Substitutions in an antibody Fv against a plant UBX domain

The target was the UBX domain of Plant UBX domain-containing protein 11 from Arabidopsis thaliana.

Target sequence: KKASDVHLNIRLPDGSSLQEKFSVTSILRMVKDYVNSNQTIGLGAYDLAVPYPRKVYTDQDLDKSLSELRLFDRQALVV

Starting Fv, numbered sequentially along each chain: VH: EVQLVQSGAEVKKPGASVKVSCKASGYTFTIYGIHWVRQAPGQGLEWIGYIIPRKGKATYRRKFQGRVTMTADTSTSTVYMELSSLRSEDTAVYYCARGGDGGYYGSGFHYWGQGTLVTVSS VL: DVQVTQSPSSLSASVGDRVTITCRSSQSLDDPFSFNFFSWYLHKPGKAPQLLIYEISYRASGVPDRFSGSGSGTDFTLTISSLQPEDFATYYCQQDYDGRWTFGQGTKVEIK

This is the structural model for those sequences.
């Protein structure tokens, strides 16, 4: 069976977290759109990152799928 | 430049309350949480809790649950920590602190206030 | 709450020595879904604590490269490669586990 779901845990700068499910075929822009729609802290420009070992995703990554970026199920991200 | 400036030293009697302020500047106040940490004489650093300023929501270490209240005033960019039912062991320097810029800098407390000495004595 | 045990409680060293301080957390685990970070601080009397290392191994802005951090699982280490006179201080580790912070009890570094 396809492992199509990716559960992400996203830490915001204020210390709160958002948790959401995406498809492995979702592009990173969709994750960033989710954060933008669900945060109330007034973020300016930001990048998403895996915290350790550190990997920062830039605007060049926004149209890549989660599978291409090797973002697998049950991964923490930081803003 | 990010700055956290705290209110001045306080002397209190057991059973009283103290309210320490922390005025933030140099960044968008509502984006970052503010933490409180204390150090009693001869002791190590102790995390008390943090507040999310925009939401006014705080999380406290279990030890302080019920005695500590944190609030924020977004119009003055100021956070307050109030500790009630003071005991002599609450004598400490109290610090406010802020984390780094988003997830890029992670969980460390990158910015600290100058500290506020609270003395509880009979 | 997570327990963090720091060792040694104190040490004496000479300028130029390599110094190592360790912390052990009661909460293991590299669960990639959870947030689990270690930081290290320097604290001198009369001053606010100063962040040295965050996210296990990254130096804070302005921190000399003689300070380094490493670790995984439950065991974390701060290393000062060549101790300088200004490095006498008390050092604290700190764990951030899913939005709750715990400091180790501290290590006092004394210069001989």
């Amino acid at each position: 069976k396809k492992a199509s779901d990716v559960h992400l845990n996203i830490r915001l700068p204020d210390g709160s977290s958002l948790q959401e499910k995406f498809s492995v075929t979702s592009i990173l822009r969709m994750v960033k759109d989710y954060v933008n729609s669900n945060q109330t802290i007034g973020l300016g420009a930001y990048d998403l990152a895996v915290p350790y070992p550190r990997k920062v995703y830039t605007d060049q990554d926004l149209d890549k799928s989660l599978s291409e970026l090797r973002l697998f199920d049950r991964q923490a991200l930081v803003v | 430049e990010v700055q956290l400036v705290q209110s001045g030293a306080e002397v209190k009697k057991p059973g009283a309350s103290v309210k320490v302020s922390c005025k933030a500047s140099g960044y968008t106040f509502t984006i970052y949480g503010i933490h409180w940490v204390r150090q009693a004489p001869g002791q190590g650093l102790e995390w008390i809790g943090y507040i999310i300023p925009r939401k006014g929501k705080a999380t406290y270490r279990r030890k302080f649950q019920g005695r500590v209240t944190m609030t924020a005033d977004t119009s003055t960019s100021t956070v307050y920590m109030e500790l009630s039912s003071l005991r002599s062991e609450d004598t400490a320097v109290y610090y406010c602190a802020r984390g780094g810029d988003g997830g890029y800098y992670g969980s460390g407390f990158h910015y600290w206030g100058q500290g506020t000495l609270v003395t509880v004595s009979s | 709450d997570v327990q963090v045990t720091q060792s040694p409680s104190s040490l004496s060293a000479s300028v130029g020595d390599r110094v190592t301080i360790t912390c052990r957390s009661s909460q293991s685990l590299d669960d990639p879904f959870s947030f689990n970070f270690f930081s290290w601080y320097l604290h001198k009397p009369g001053k606010a604590p100063q962040l040295l290392i965050y996210e296990i191994s990254y130096r804070a802005s302005g921190v000399p490269d003689r300070f380094s951090g490493s670790g995984s699982g439950t065991d974390f280490t701060l290393t000062i490669s060549s101790l300088q006179p200004e490095d006498f201080a008390t050092y604290y580790c700190q764990q951030d586990y899913d939005g709750r912070w715990t400091f180790g009890q501290g290590t006092k570094v004394e210069i001989k």

All structures and outcomes described here came from computational predictions of the interface, and none was measured.

The first design carried VL I56F and was predicted to strengthen binding. Both isoleucine and phenylalanine rested against target Tyr52, and an aromatic ring may have suited that neighbor better. The VH contacts also shifted, with Tyr105 reaching target Val78 and taking over from VH Gly103 a backbone hydrogen bond to target Val79. This became the working design.

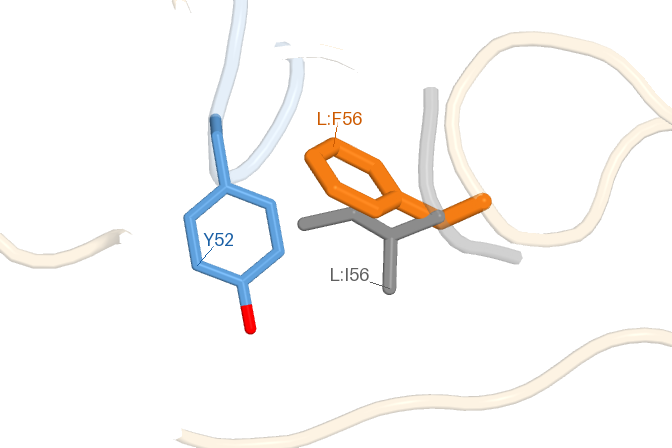
VL I56F beside target Tyr52, with the old side chain in gray, the new one in orange and the target in blue. Each close-up shows one of several predicted models, with close polar atoms joined by dashes; some don't hold up in repeat predictions, and the text doesn't count them.

Combining VH G99T and Y104F left predicted binding about the same. VH Thr99 only grazed target Pro13. VH Tyr104 had lain against target Pro13, Leu43 and Tyr46 and hydrogen-bonded to the Gly44 backbone, whereas phenylalanine settled on target Arg54, Val56 and Val78. Meanwhile, VH Tyr105 lost its recent contacts and VL Phe56 left target Tyr52. Gains and losses may have cancelled, and neither substitution was kept.

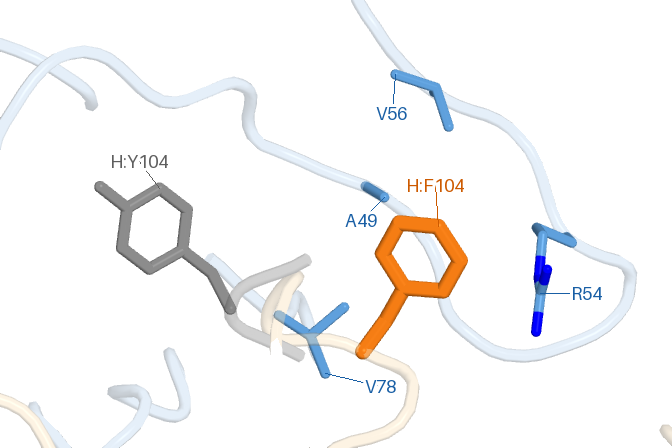
VH Y104F near target Ala49, Arg54, Val56 and Val78, with the old binder overlaid on the new pose.

With VH K55L and VL D98N, the modelled interaction got stronger. VH Lys55 had only brushed target Ser16, and neither new residue made a lasting contact. VH Arg54 also lost a hydrogen bond to the backbone of target Thr40. The contacts therefore did not explain the gain, which could not be assigned to either substitution. Both entered the working design.

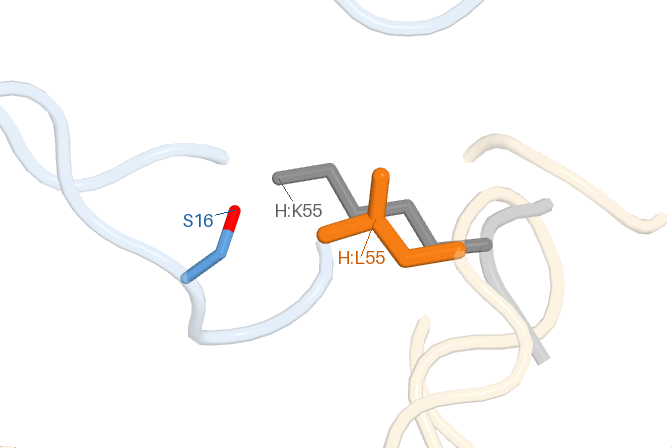
VH K55L near target Ser16.

VH Y104F together with VH Y105E gave a better predicted binder. In the working design, VH Tyr104 had touched only target Val79, while phenylalanine spread across target Ala49, Pro51, Arg54, Val56 and Val78. VH Glu105 gave up its predecessor's contacts with target Arg11, Val78 and Val79, and VH Gly103 regained the backbone bond to Val79. Covering a largely nonpolar patch with a ring plausibly helped, although the two substitutions were not separated. Both were carried forward.

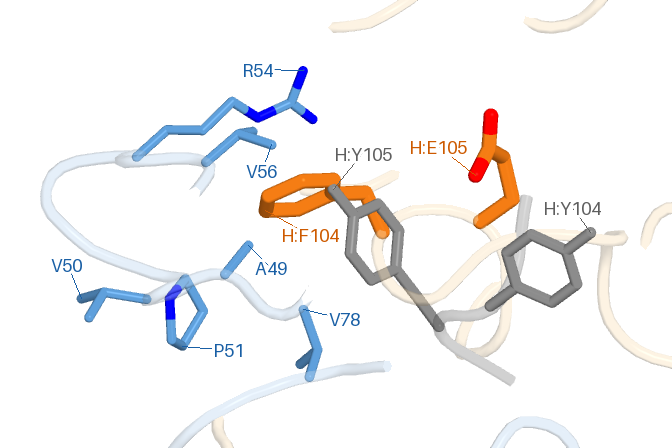
VH Y104F and Y105E near target Ala49, Pro51, Arg54, Val56 and Val78, with the old binder overlaid on the new pose.

VL P32E was predicted to weaken binding. Glutamate preserved the backbone hydrogen bond to target Ala76 but added no side-chain contact, and VH Ile31 shifted from target Pro13 to Gly42. Proline restricts backbone motion, so it may have helped hold this VL loop in a useful shape. It stayed in the working design.

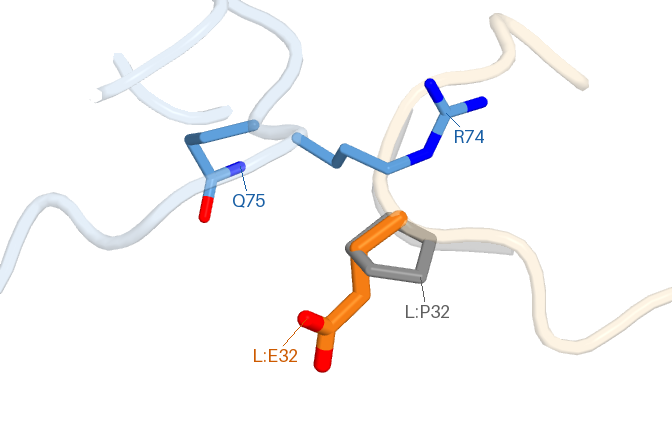
VL P32E near target Arg74 and Gln75.

The pairing of VH R54Q with VL F35W was expected to reduce affinity greatly. VL Phe35 had covered target Asn9, Ile10, Arg11, Ala76, Leu77 and Val78, all in strands. Tryptophan kept only Arg11 and met target Ser17 and Pro51 instead, perhaps because it was too bulky for the original site. VH Gln54 traded a salt bridge with target Asp14 for contacts with Thr40 and Ile41. Either change could have been costly, and both were dropped.

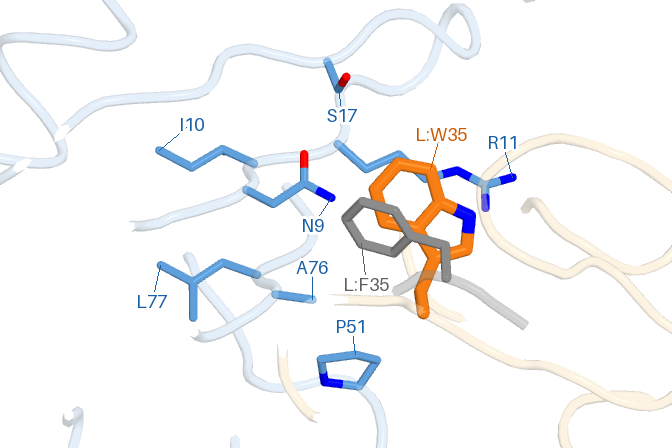
VL F35W among target Asn9, Ile10, Arg11, Ser17, Pro51, Ala76 and Leu77.

VH I52R made little difference to the modelled interaction. Arginine lay against target Asp14 and Ser16 as isoleucine had, adding a salt bridge to the former and a hydrogen bond to the latter. However, VH Arg54 lost its own salt bridge to Asp14, so one arginine seemed simply to replace the other. Isoleucine was retained.

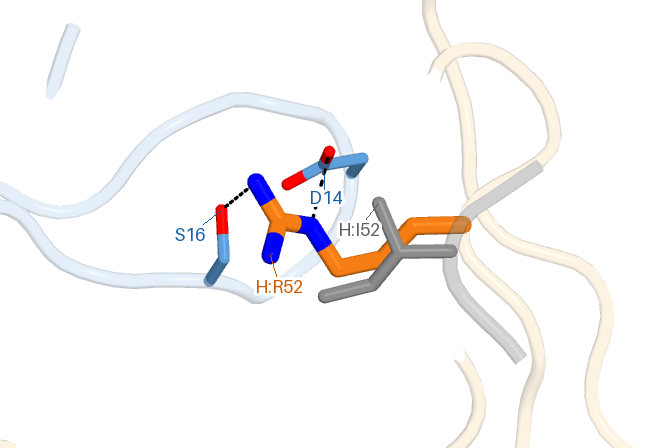
VH I52R beside target Asp14 and Ser16.

The design with VH G33K was a far poorer predicted binder. Glycine had sat at the edge of target Asp14. Lysine pressed against target Asp14 and Gly15 and brought its positive charge close to target Arg11. VH Ile31 and Tyr32 both left target Pro13, and Ile31 lost its backbone bond to Asp14. Crowding and charge repulsion were likely causes, and the substitution was discarded.

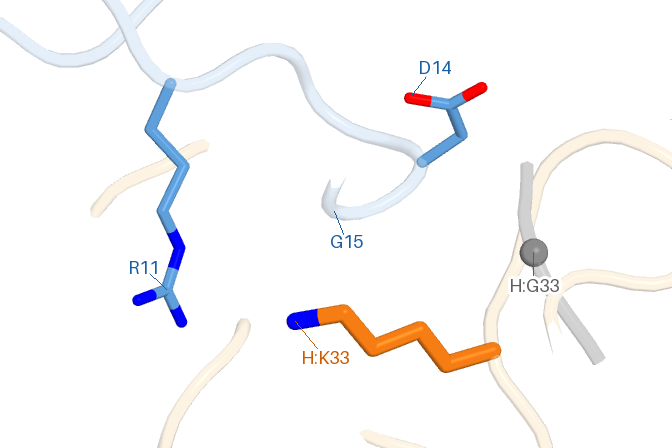
VH G33K with target Arg11, Asp14 and Gly15.

After VH T28I, expected affinity was essentially unchanged. Neither threonine nor isoleucine engaged the target consistently, so the added hydrophobic surface apparently had nothing to cover. Nearby, VH Ile31 exchanged its contacts with target Pro13 and Asp14 for one with Ile41. The working design stayed as it was.

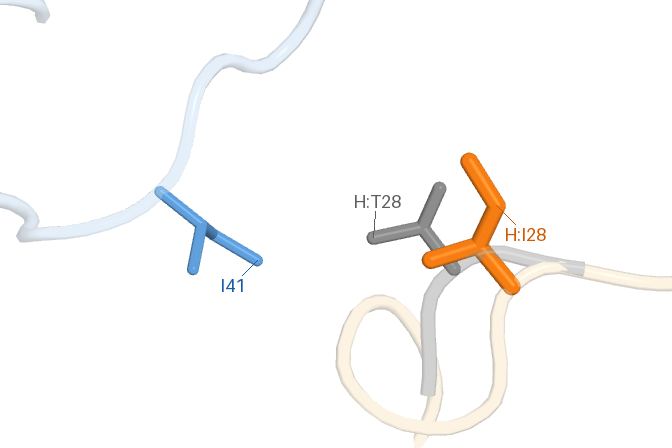
VH T28I near target Ile41.

VH F104R weakened the modelled interaction. Arginine formed a salt bridge with target Asp47 but abandoned the patch around target Pro51, Val56 and Val78. The backbone bond between VH Gly103 and target Val79 also disappeared. A new charge pair seemed a poor exchange for that broad nonpolar packing, and phenylalanine was kept.

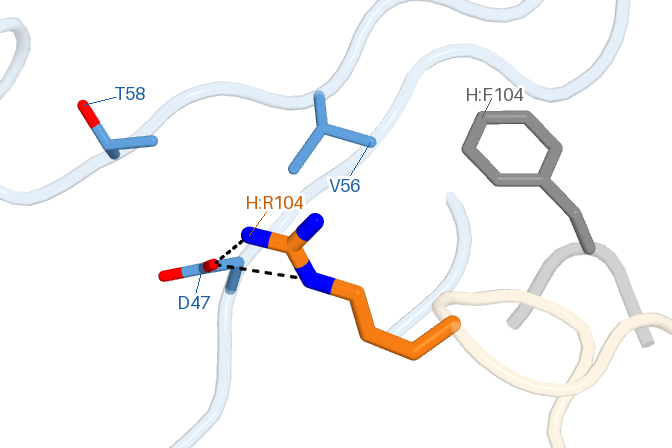
VH F104R near target Asp47, Val56 and Thr58, with the old binder overlaid on the new pose.

On its own, VH G99T was expected to enhance affinity slightly. Threonine made glancing contact with target Pro13, where glycine had made no consistent one. Elsewhere, the backbone of VH Gly106 gained a hydrogen bond to target Arg11, and VH Arg54 reached target Ile41. The small benefit may have come indirectly, through the shape of the CDR-H3 loop. Thr99 joined the working design.

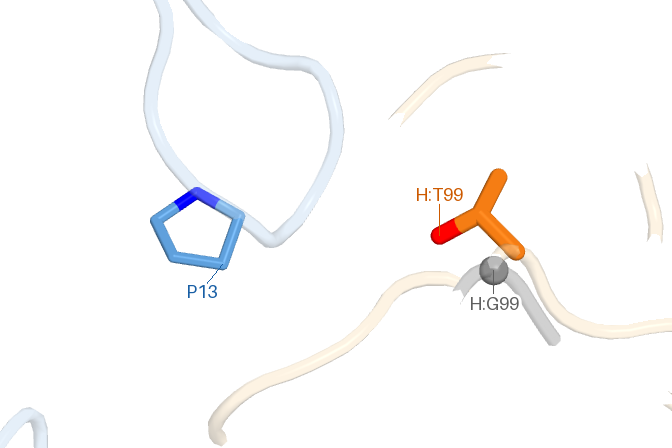
VH G99T beside target Pro13.

VH G102F combined with VH F104R produced a poorer predicted binder. Glycine had only skimmed the target, whereas VH Phe102 lay against target Arg11, Leu12, Pro13 and Val78 and made a backbone bond to Val79. VH Arg104 again left the nonpolar patch for target Asp47, and VH Gly106 lost its bond to target Arg11. The added ring apparently could not make up for the one removed, and neither substitution was adopted.

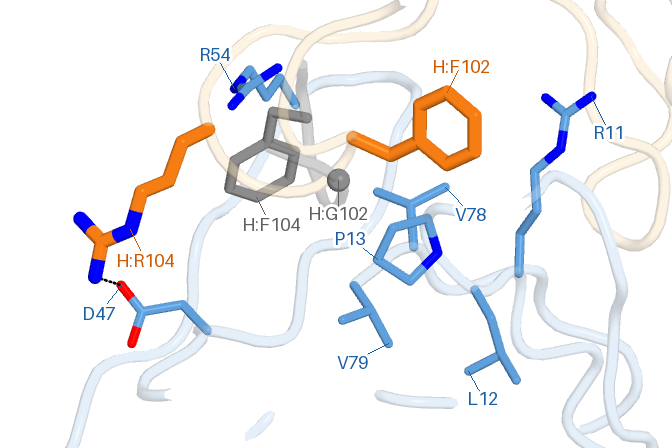
VH G102F and F104R near target Arg11, Pro13, Asp47, Arg54, Val78 and Val79, with the old binder overlaid on the new pose.

Predicted binding held roughly steady with VH Y50D and VL F35L. VH Asp50 lost the tyrosine's hydrogen bond to the backbone of target Gly15, and VL Leu35 kept only target Arg11 and Ala76 from the phenylalanine's footprint. Contacts gained elsewhere, including VH Arg54 with target Ser16, may have compensated. A smaller hydrophobic residue thus seemed tolerable at VL position 35, at least in this pairing, but neither change was kept.

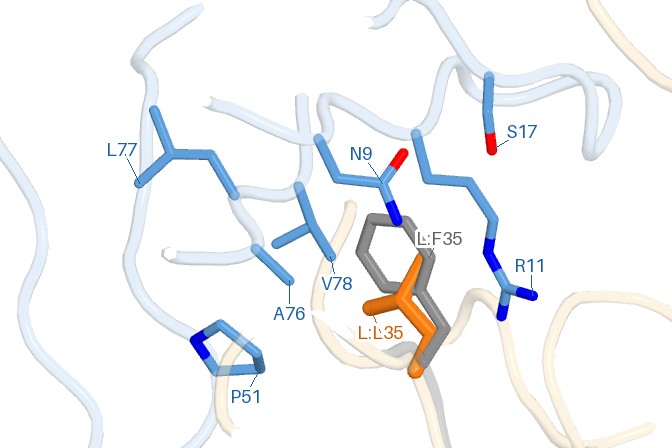
VL F35L among target Asn9, Arg11, Ala76, Leu77 and Val78.

VH R54Y with VL F33Y had no clear effect on expected affinity. Like phenylalanine, VL Tyr33 nestled against target His7, Leu8, Asn9, Arg74 and Gln75 and hydrogen-bonded through its backbone to Asn9, losing only Gln19. VH Tyr54 rested on target Thr40 in place of the arginine's contacts with Asp14 and Ile41, which suggested that the salt bridge to Asp14 was dispensable. The pair was not carried forward.

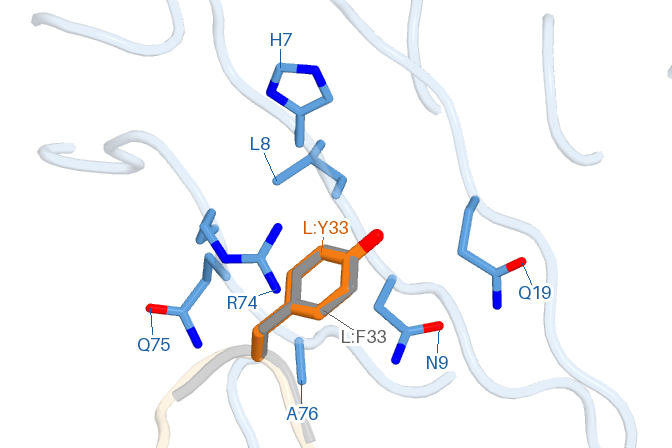
VL F33Y among target His7, Leu8, Asn9, Gln19, Arg74 and Gln75.

VH F104M yielded a comparable predicted binder. Methionine still touched target Pro51, Arg54 and Val78, though no longer Ala49 or Val56. A flexible hydrophobic side chain appeared able to cover enough of the patch, implying that an aromatic ring was not essential. With no gain to show, the working design retained phenylalanine.

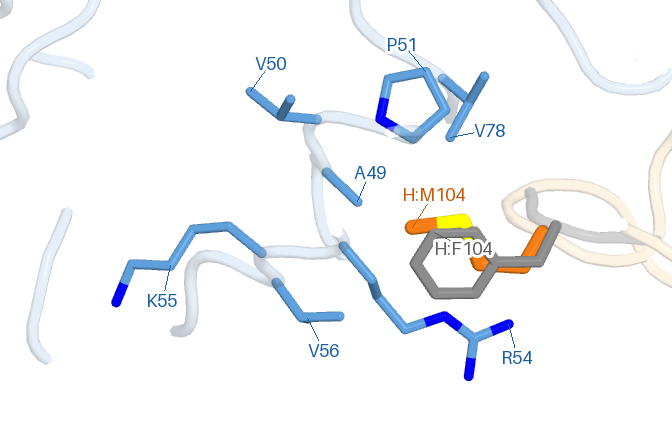
VH F104M near target Ala49, Pro51, Arg54, Val56 and Val78.

With VH T99N, the modelled interaction was about as strong as before. Asparagine turned a marginal contact with target Pro13 into a hydrogen bond to its backbone. However, VH Ile52 left target Ser16, and VH Arg54 lost target Asp14 and Ile41. These losses may have offset the new bond, and threonine remained.

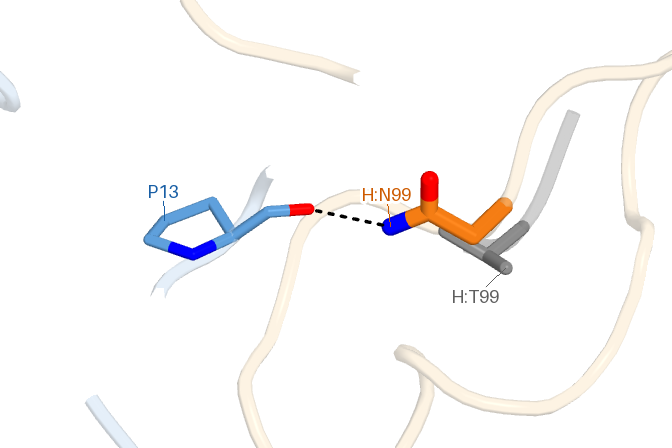
VH T99N beside target Pro13.

VH G102M and VL F33Q together were predicted to weaken binding sharply. VH Met102, like glycine, hardly met the target. VL Gln33 kept only target Arg74, giving up His7, Leu8, Asn9, Gln19 and Gln75 along with the backbone hydrogen bond to Asn9. Loss of the ring's broad packing was the likelier cause, although an effect of the methionine could not be excluded. Both were rejected.

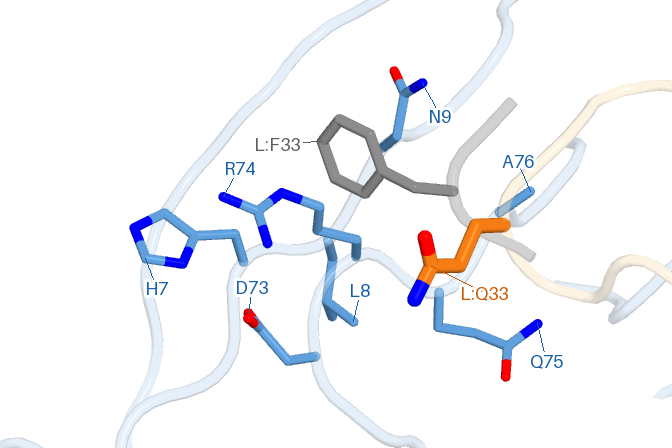
VL F33Q among target His7, Leu8, Asn9, Arg74 and Gln75.

VH F104P probably made a poorer predicted binder, though the result was uncertain. Proline touched only target Arg54, leaving Ala49, Pro51, Val56 and Val78 out of its reach. Its compact ring may have been too short to span the patch, or may have constrained the loop unfavorably. It was not adopted.

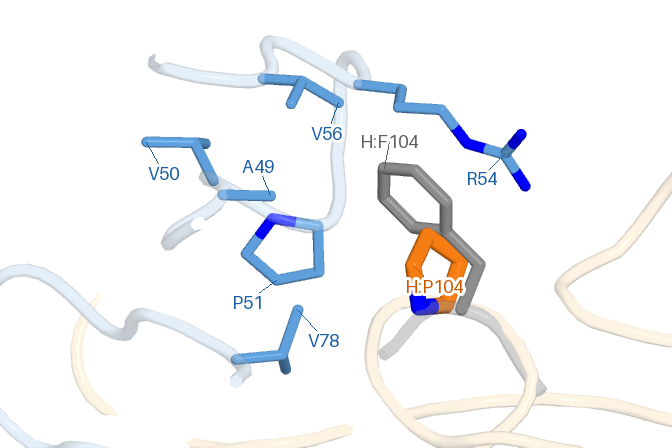
VH F104P near target Ala49, Pro51, Arg54, Val56 and Val78.

The best design overall carried VH K55L, G99T, Y104F and Y105E with VL I56F and D98N. It was a far better predicted binder than the starting Fv, and its interface was modelled with moderate confidence.

Final sequences: VH: EVQLVQSGAEVKKPGASVKVSCKASGYTFTIYGIHWVRQAPGQGLEWIGYIIPRLGKATYRRKFQGRVTMTADTSTSTVYMELSSLRSEDTAVYYCARTGDGGFEGSGFHYWGQGTLVTVSS VL: DVQVTQSPSSLSASVGDRVTITCRSSQSLDDPFSFNFFSWYLHKPGKAPQLLIYEFSYRASGVPDRFSGSGSGTDFTLTISSLQPEDFATYYCQQDYNGRWTFGQGTKVEIK

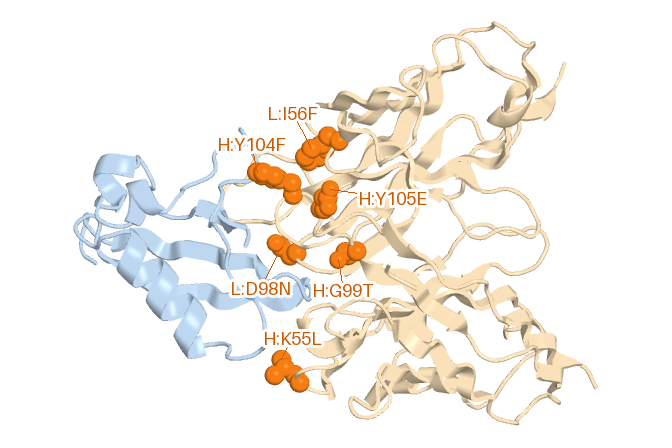
The whole final complex, with the target in pale blue, the binder in pale orange and the side chains that differ from the start as orange spheres.

Against this target, the predictions favored hydrophobic side chains at three main positions. VH position 104 suited phenylalanine or methionine, each able to reach target Pro51, Arg54 and Val78. VL position 33 suited an aromatic ring, phenylalanine or tyrosine, against target His7 to Asn9, Arg74 and Gln75. At VL position 35, phenylalanine spanned the target strands around Arg11 and Ala76, and leucine was tolerated in one pairing.

Polar contacts surrounded this packing in the final model. Backbone hydrogen bonds joined VH Ile31 to target Asp14, VH Gly103 to target Val79 and VL Pro32 to target Ala76. VL Glu55 and Asp96 formed salt bridges with target Arg54 and Arg11, respectively, although neither was tested by substitution. Threonine was slightly preferred to glycine at VH position 99, and asparagine did about as well as threonine.

The predictions also favored keeping glycine at VH position 33 and proline at VL position 32, where lysine and glutamate, respectively, were costly. They argued against arginine, and probably proline, at VH position 104. Glutamine at VL position 33 and tryptophan at VL position 35 also looked worth avoiding, though each appeared only alongside another substitution. Overall, the models favored preserving broad nonpolar packing over trading it for a new salt bridge.